Editing a nanobody against an Archease domain-containing protein

A surface made mostly of β-strands poses a mixed chemical problem: small side chains offer little to grip, while charged groups and exposed backbone need partners to replace the water they lose. Such a site was the target here, on an Archease domain-containing protein from an Acidobacteriota bacterium. All structures and binding outcomes were computed, and none came from an assay.

Target sequence: MYQFFDHTGEELFDSEAQALTDTLTDRTAVREVEQAAVSLQASSLEDLLVEWLNELVYRFEVHQWLTAGTALKIAGDTAGWRLDGTIAGERFDPARHPARVLVKSATYHGLSVTETPDGWRARIIFDI

Starting nanobody: EVQLVESGGGLVQAGGSLRLSCVASGIDISYRILAWYRQPPGNERDWVATIVEGQERYADSVKGRFTVSRDNAKNTLYLQMNSLEPEDTATYYCWDLSEEIWGQGTLVTVSS

Backbone model:
Amino acid sequence: MYQFFDHTGEELFDSEAQALTDTLTDRTAVREVEQAAVSLQASSLEDLLVEWLNELVYRFEVHQWLTAGTALKIAGDTAGWRLDGTIAGERFDPARHPARVLVKSATYHGLSVTETPDGWRARIIFDI
Amino acid sequence: EVQLVESGGGLVQAGGSLRLSCVASGIDISYRILAWYRQPPGNERDWVATIVEGQERYADSVKGRFTVSRDNAKNTLYLQMNSLEPEDTATYYCWDLSEEIWGQGTLVTVSS
Repeated sequence: MYQFFDHTGEELFDSEAQALTDTLTDRTAVREVEQAAVSLQASSLEDLLVEWLNELVYRFEVHQWLTAGTALKIAGDTAGWRLDGTIAGERFDPARHPARVLVKSATYHGLSVTETPDGWRARIIFDI
Repeated sequence: EVQLVESGGGLVQAGGSLRLSCVASGIDISYRILAWYRQPPGNERDWVATIVEGQERYADSVKGRFTVSRDNAKNTLYLQMNSLEPEDTATYYCWDLSEEIWGQGTLVTVSS
């Protein structure tokens, strides 16, 4: 289980990506070499967070992509939530990136995301 | 129609500095996700830096030497390049995520 607190939603989603990367490998060994675009929509913030992390899991499984950093815009209204931005990182290299834990998905079990006047809080559980 | 026009390229000695500009028209660059890429001679385009609402990311090869910024009043994106090295020689392009468009590029040549 992971718990996060950040001053903006964008920082929170970046911190969650960092936690995923650190679960998969040593995140300090992941360089920012390439950039890829990402665009997601969801009806709730909790759905957006799950979509976000599962997109990163998918990109690792299919493209061997490891995320080191992000540049994001997150916007919400009564109709839903959008995330647009870029992810910076590199492909998995077994010579530099130790394999740690395989992640199957982020789950809704125990999931929470809360915007407060002081910042953003989240709790996430990965299925491994 | 949307246009991005890069300028400020030229010949510079290693260790020198240069500032590139990208003037946008047809869009307001405020709150957009904008980036610099570069294409070394005979190679593919490489990512250099990205900026959005106070967030900046840099490719590790330029981190600490290059700074991306923007002036919303002039509708212009900048790339400040310091401590230039011969491997920084490339045509530099600006890029906008939303329109998925590129400028025409400006050539930077770094001599040893």

Numbering ran sequentially along each chain, without an antibody scheme. Initially, the binder's CDR2 lay across target E32, Q35 and G69 through K73, CDR1 and CDR3 met near target G85, and the framework covered target R31 through Q35. A script chose each trial's edits and applied them to the best design so far, the baseline.

Trial 1 changed Y to W at position 31, Y to M at position 58 and L to N at position 97, and was predicted to destabilize the complex. Binder W31 kept the backbone hydrogen bond to target K73, and position 58 still only grazed target E32. In CDR3, L97 had packed against target G85, whereas N97 merely brushed target A37, and binder W95 left target T86. Thinner CDR3 contact was a plausible cause.

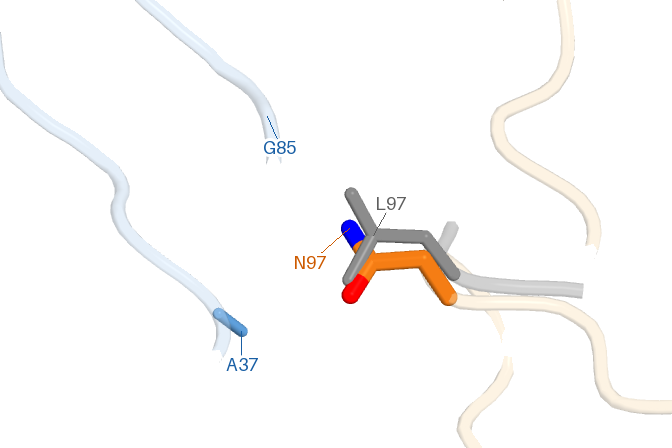
L to N at position 97 near target A37 and G85, with the old side chain gray, the new one orange and target residues blue. These views use one predicted model apiece and draw its polar contacts as dashes; the text goes by what most predictions agree on, which may be fewer bonds.

Trial 2 combined Y to N at position 31, E to D at position 53 and G to E at position 54. The set was predicted to be advantageous and became the baseline. In CDR2, E53 had lacked a steady partner, but the shorter D53 formed a salt bridge with target K73. Binder N31 lost the backbone bond to that lysine, binder I33 left target G85, and binder E54 made no lasting contact. The new charge pair may have helped, although no edit was tested alone.

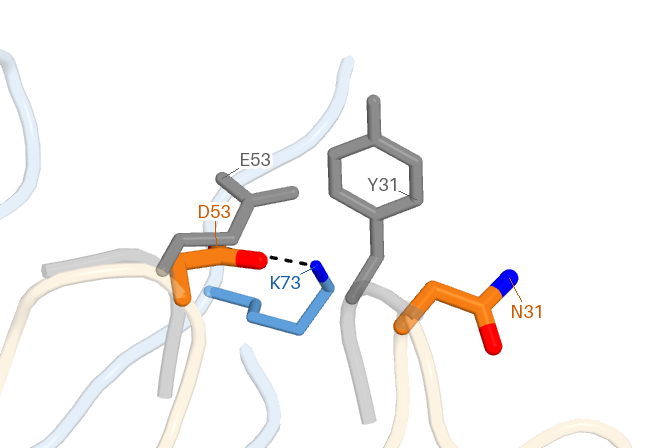
Y to N at position 31 and E to D at position 53, beside target K73.

Trial 3 made R to D at position 32, E to L at position 56 and L to Q at position 97. Predicted to stabilize the complex, all three were carried forward. Binder L97 had by then rested on target A37 and G85; Q97 kept the former contact and hydrogen-bonded to the glycine's backbone. Glutamine may have supplied reach that asparagine lacked. Positions 32 and 56 had no steady contacts before or after. Binder N31 regained the backbone bond to target K73, while binder Y37 and W95 lost target Q35 and T86, respectively.

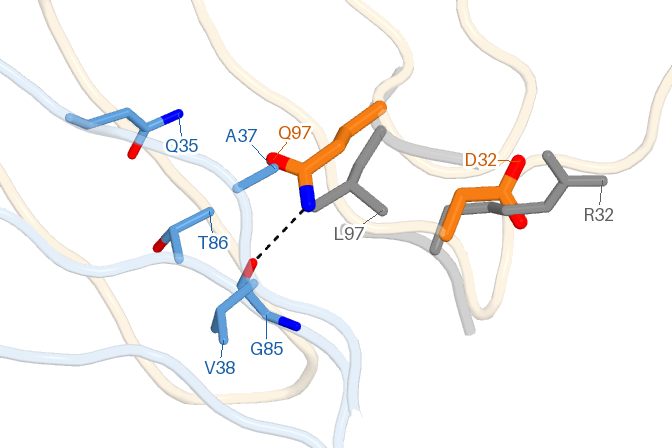
L to Q at position 97 and R to D at position 32, with target Q35, A37, G85 and T86.

In trial 4, D to I at position 53, R to Y at position 57 and A to P at position 59 were predicted to be severely damaging. Binder R57 had paired with target E32, packed against target G69 and hydrogen-bonded to the backbone of target T70. The variant could not be placed reliably, so the cause was uncertain, but it removed the charges behind both CDR2 salt bridges.

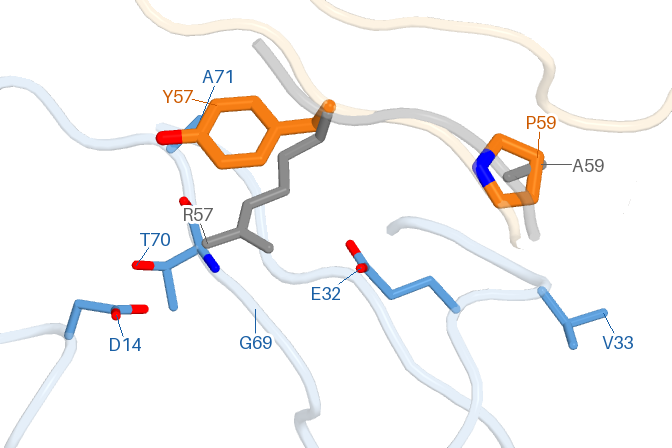
R to Y at position 57 and A to P at position 59, overlaid on the baseline pose near target E32, G69 and T70.

Trial 5 tried D to E at position 53, Q to V at position 55 and R to K at position 57, and was predicted to destabilize the complex greatly. Although the charges were conserved, no dependable pose emerged. Binder Q55 had packed against target A71 and bonded to the backbone of target L72. Valine has no polar side chain and lysine lacks arginine's broad hydrogen-bonding head, so geometry may have mattered beyond charge.

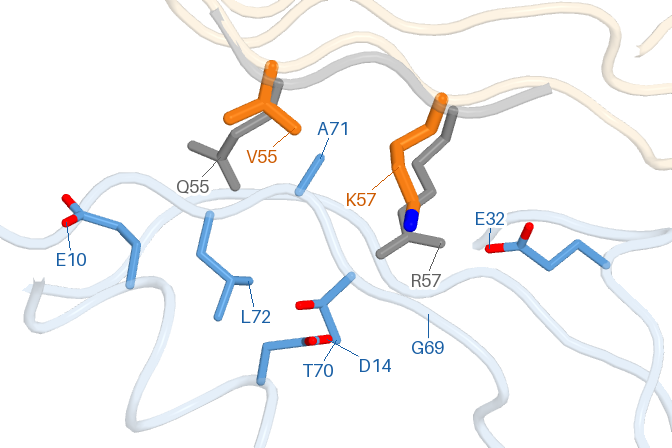
R to K at position 57 and Q to V at position 55, near target E32, T70, A71 and L72.

Trial 6 introduced V to A at position 52, Q to E at position 55 and R to L at position 57, a set predicted to be highly damaging. Binder A52 kept target A71 but lost K73, while binder E55 preserved glutamine's contacts. Binder L57 packed broadly, including against target T86 and A88, but gave up the salt bridge and backbone bond. Binder W47 and T50 also lost their hydrogen bonds to target Q35, though binder Y37 regained one. Added packing apparently could not replace the lost polar contacts.

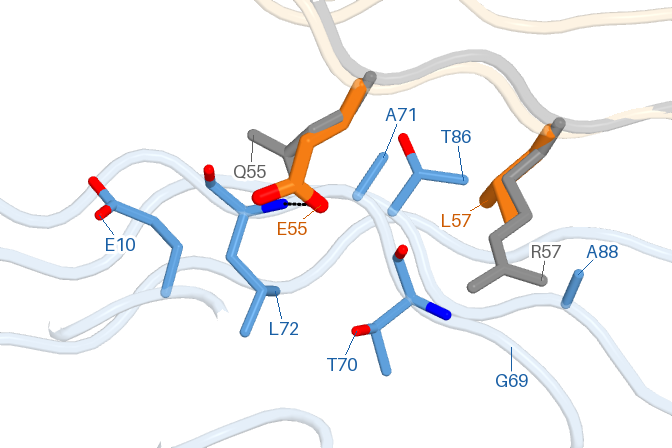
R to L at position 57 and Q to E at position 55, with target G69, A71, L72, T86 and A88.

Trial 7 changed D to T at position 28, S to A at position 30 and S to D at position 98. The edits were predicted to be tolerated, and the baseline stayed. None of these positions steadily touched the target before or after. The salt bridge from binder D53 to target K73 disappeared, suggesting that it was dispensable here.

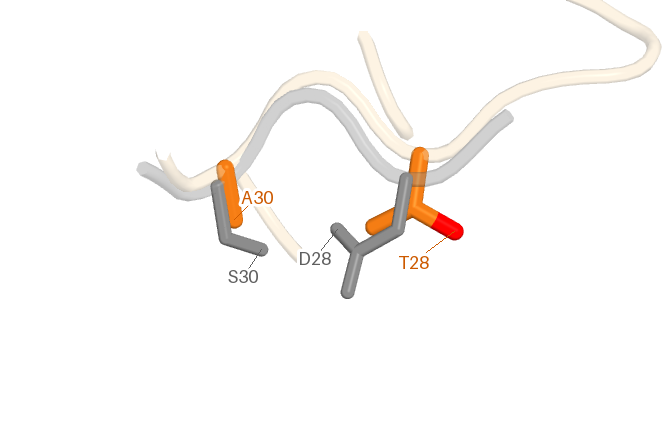
D to T at position 28 and S to A at position 30, with no target residue close enough to draw.

For trial 8, T to Y at position 50, Y to N at position 58 and A to H at position 59 were predicted to destabilize the complex severely. Binder T50 had packed against and hydrogen-bonded to target Q35, while the other two only skimmed target E32. The variant's placement was unreliable, but a tyrosine ring may have crowded the space that threonine occupied.

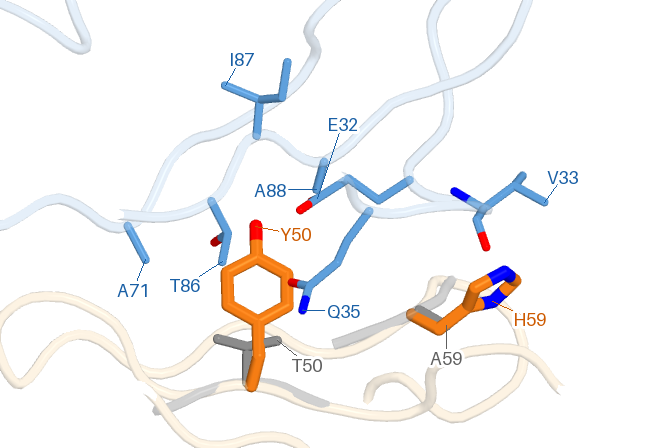
T to Y at position 50 and A to H at position 59, overlaid on the baseline pose near target E32, Q35 and T86.

Trial 9 brought N to Q at position 31, D to Q at position 53 and R to L at position 57, and was predicted to be very damaging. No trustworthy pose resulted. As in trial 4, neutral residues replaced the CDR2 partners of target K73 and E32, a possible shared cause.

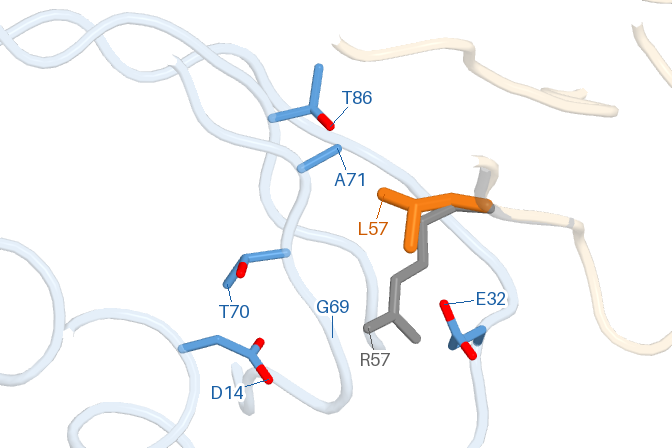
R to L at position 57, overlaid on the baseline pose near target E32, G69 and T70.

Trial 10 made S to A at position 30, N to D at position 31 and E to N at position 99. These were predicted to be neutral and were not kept. Binder D31 retained the bond to target K73, as suited a backbone interaction, and the other positions stayed free of steady contacts. Binder R57 lost its hydrogen bond to target T70 without evident cost.

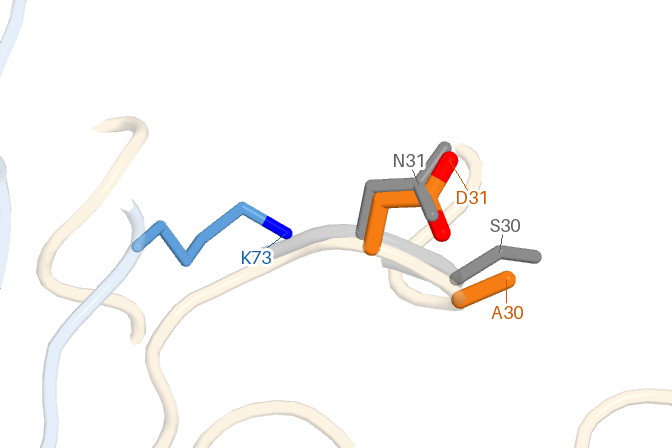
N to D at position 31 and S to A at position 30, beside target K73.

In trial 11, V to A at position 52, R to E at position 57 and A to G at position 59 were predicted to destabilize the complex sharply. The new contacts could not be established. Binder E57 would probably have repelled target E32, and binder A52 offered less surface than valine had laid against target A71 and K73.

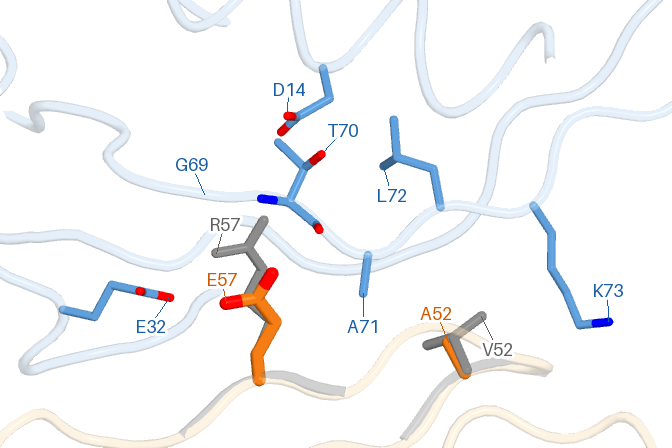
R to E at position 57 and V to A at position 52, overlaid on the baseline pose near target E32, A71 and K73.

Trial 12 combined S to K at position 30, N to D at position 31 and E to Y at position 99. Predicted to be tolerated, it left the baseline unchanged. Binder D31 again held the backbone bond to target K73. Positions 30 and 99 still found no steady partner, which probably explained their indifference to size and charge.

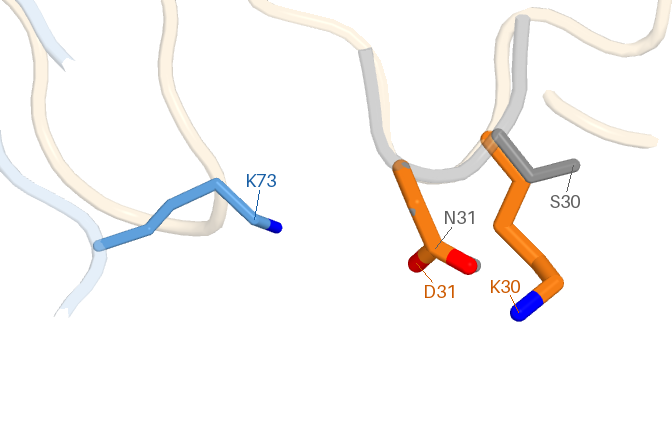
N to D at position 31 and S to K at position 30, beside target K73.

Trial 13 tried E to D at position 54, S to D at position 98 and E to K at position 100, which were predicted to be neutral and were not adopted. Neither old nor new residues engaged the target steadily. Binder D53 again lost its salt bridge to target K73, weakening the case that this pair alone explained trial 2.

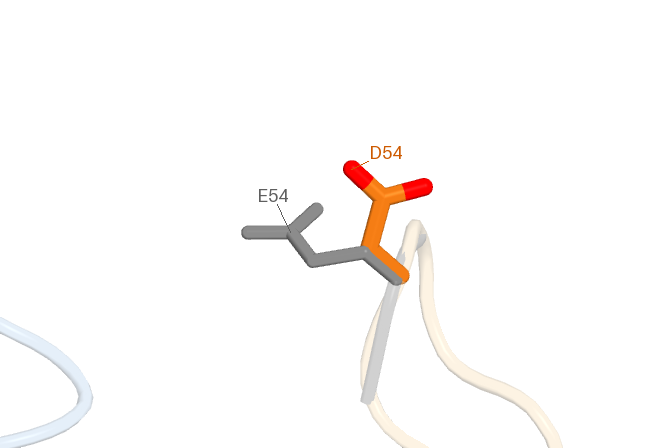
E to D at position 54, with no target residue within drawing distance.

Trial 14 changed A to H at position 35, D to W at position 53 and R to N at position 57, and was predicted to be strongly damaging. Binder H35 packed against target Q35 and T86, where alanine had hardly reached. Binder W53 lay against target K73 and binder N57 kept the bond to target T70, but both salt bridges vanished. As in trial 6, binder W47 and T50 lost their hydrogen bonds to target Q35, and a restored bond from binder Y37 apparently did not compensate.

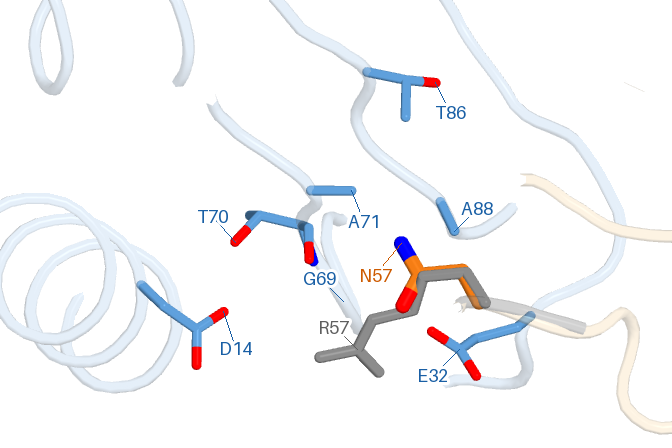
R to N at position 57, with target E32, G69, T70 and A71.

Trial 15 introduced R to D at position 57, Y to V at position 58 and Q to H at position 97. The set was predicted to destabilize the complex greatly, and its binding geometry remained unresolved. An acid again replaced the arginine facing target E32, and histidine may not have reproduced glutamine's bond to the backbone of target G85.

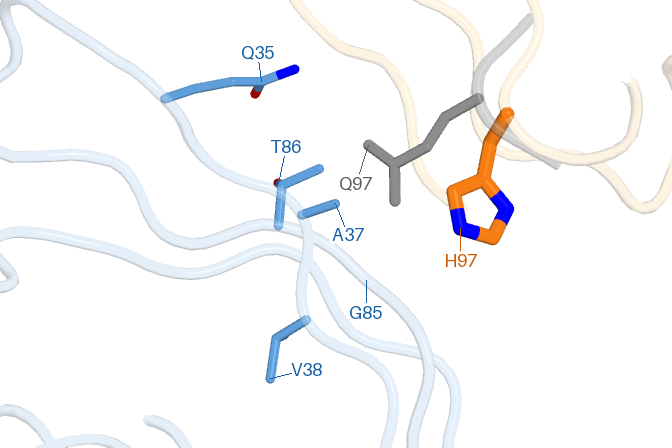
Q to H at position 97, with target Q35, A37, G85 and T86.

In trial 16, V to A at position 52, Y to D at position 58 and A to F at position 59 were predicted to be severely damaging. No credible pose was found, even with binder R57 intact. Reduced packing against target A71 and K73 could have contributed. Binder Y58 and A59 had scarcely touched the target, so their contacts explained little; they may have supported the binder's own shape.

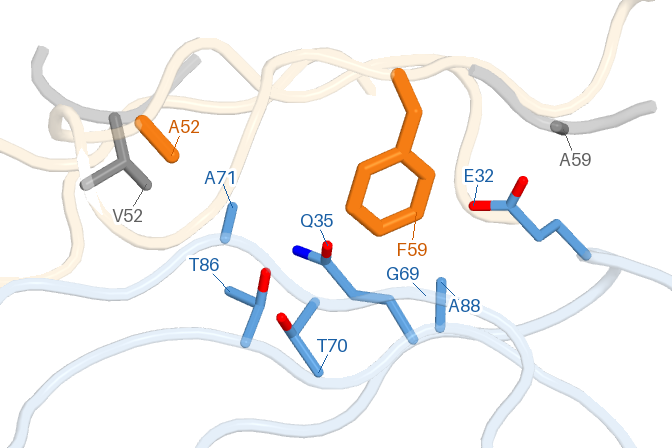
V to A at position 52 and A to F at position 59, overlaid on the baseline pose near target E32, Q35 and A71.

Trial 17 made I to R at position 33, T to V at position 50 and R to P at position 57, and was predicted to destabilize the complex heavily. The variant had no reliable placement. Binder I33 had packed against target D84 and G85, where arginine may have fitted poorly. Valine lacked threonine's hydroxyl for target Q35, and proline could not pair with target E32.

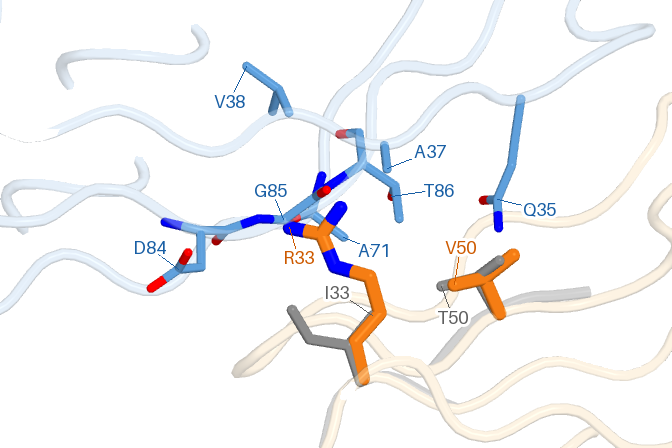
I to R at position 33 and T to V at position 50, overlaid on the baseline pose near target Q35, D84 and G85.

The best design overall came from trial 3, with a confidently modelled interface and far better predicted binding than the start. It carried the new binder residues N31, D32, D53, E54, L56 and Q97.

Final nanobody: EVQLVESGGGLVQAGGSLRLSCVASGIDISNDILAWYRQPPGNERDWVATIVDEQLRYADSVKGRFTVSRDNAKNTLYLQMNSLEPEDTATYYCWDQSEEIWGQGTLVTVSS

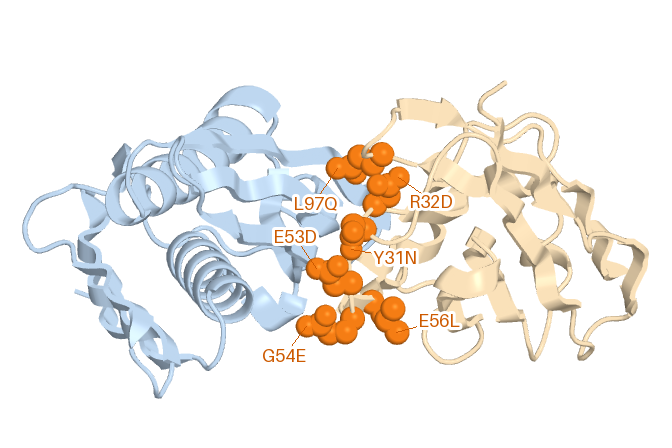
The whole final complex, with the target pale blue, the binder pale orange and side chains that differ from the start as orange spheres.

The predictions favored a binder that met target E32 with arginine at position 57 and target Q35 with a small hydroxyl-bearing residue at position 50. Framework W47, D60 and K63 engaged the same region but were never edited. Favored designs also kept hydrophobic packing at positions 33 and 52, and glutamines at 55 and 97 that reached the backbone of target L72 and G85. Aspartate at 53 suited target K73, although its salt bridge appeared optional.

Binder positions 28, 30, 31, 54 and 98 through 100 accepted some variation. The predictions disfavored every set that replaced R57, even with lysine, or altered T50, V52, Y58 or A59. Because edits always came together, these preferences remained inferences, but they pointed toward preserving the polar fit around target E32 and Q35 and against trading it for extra packing.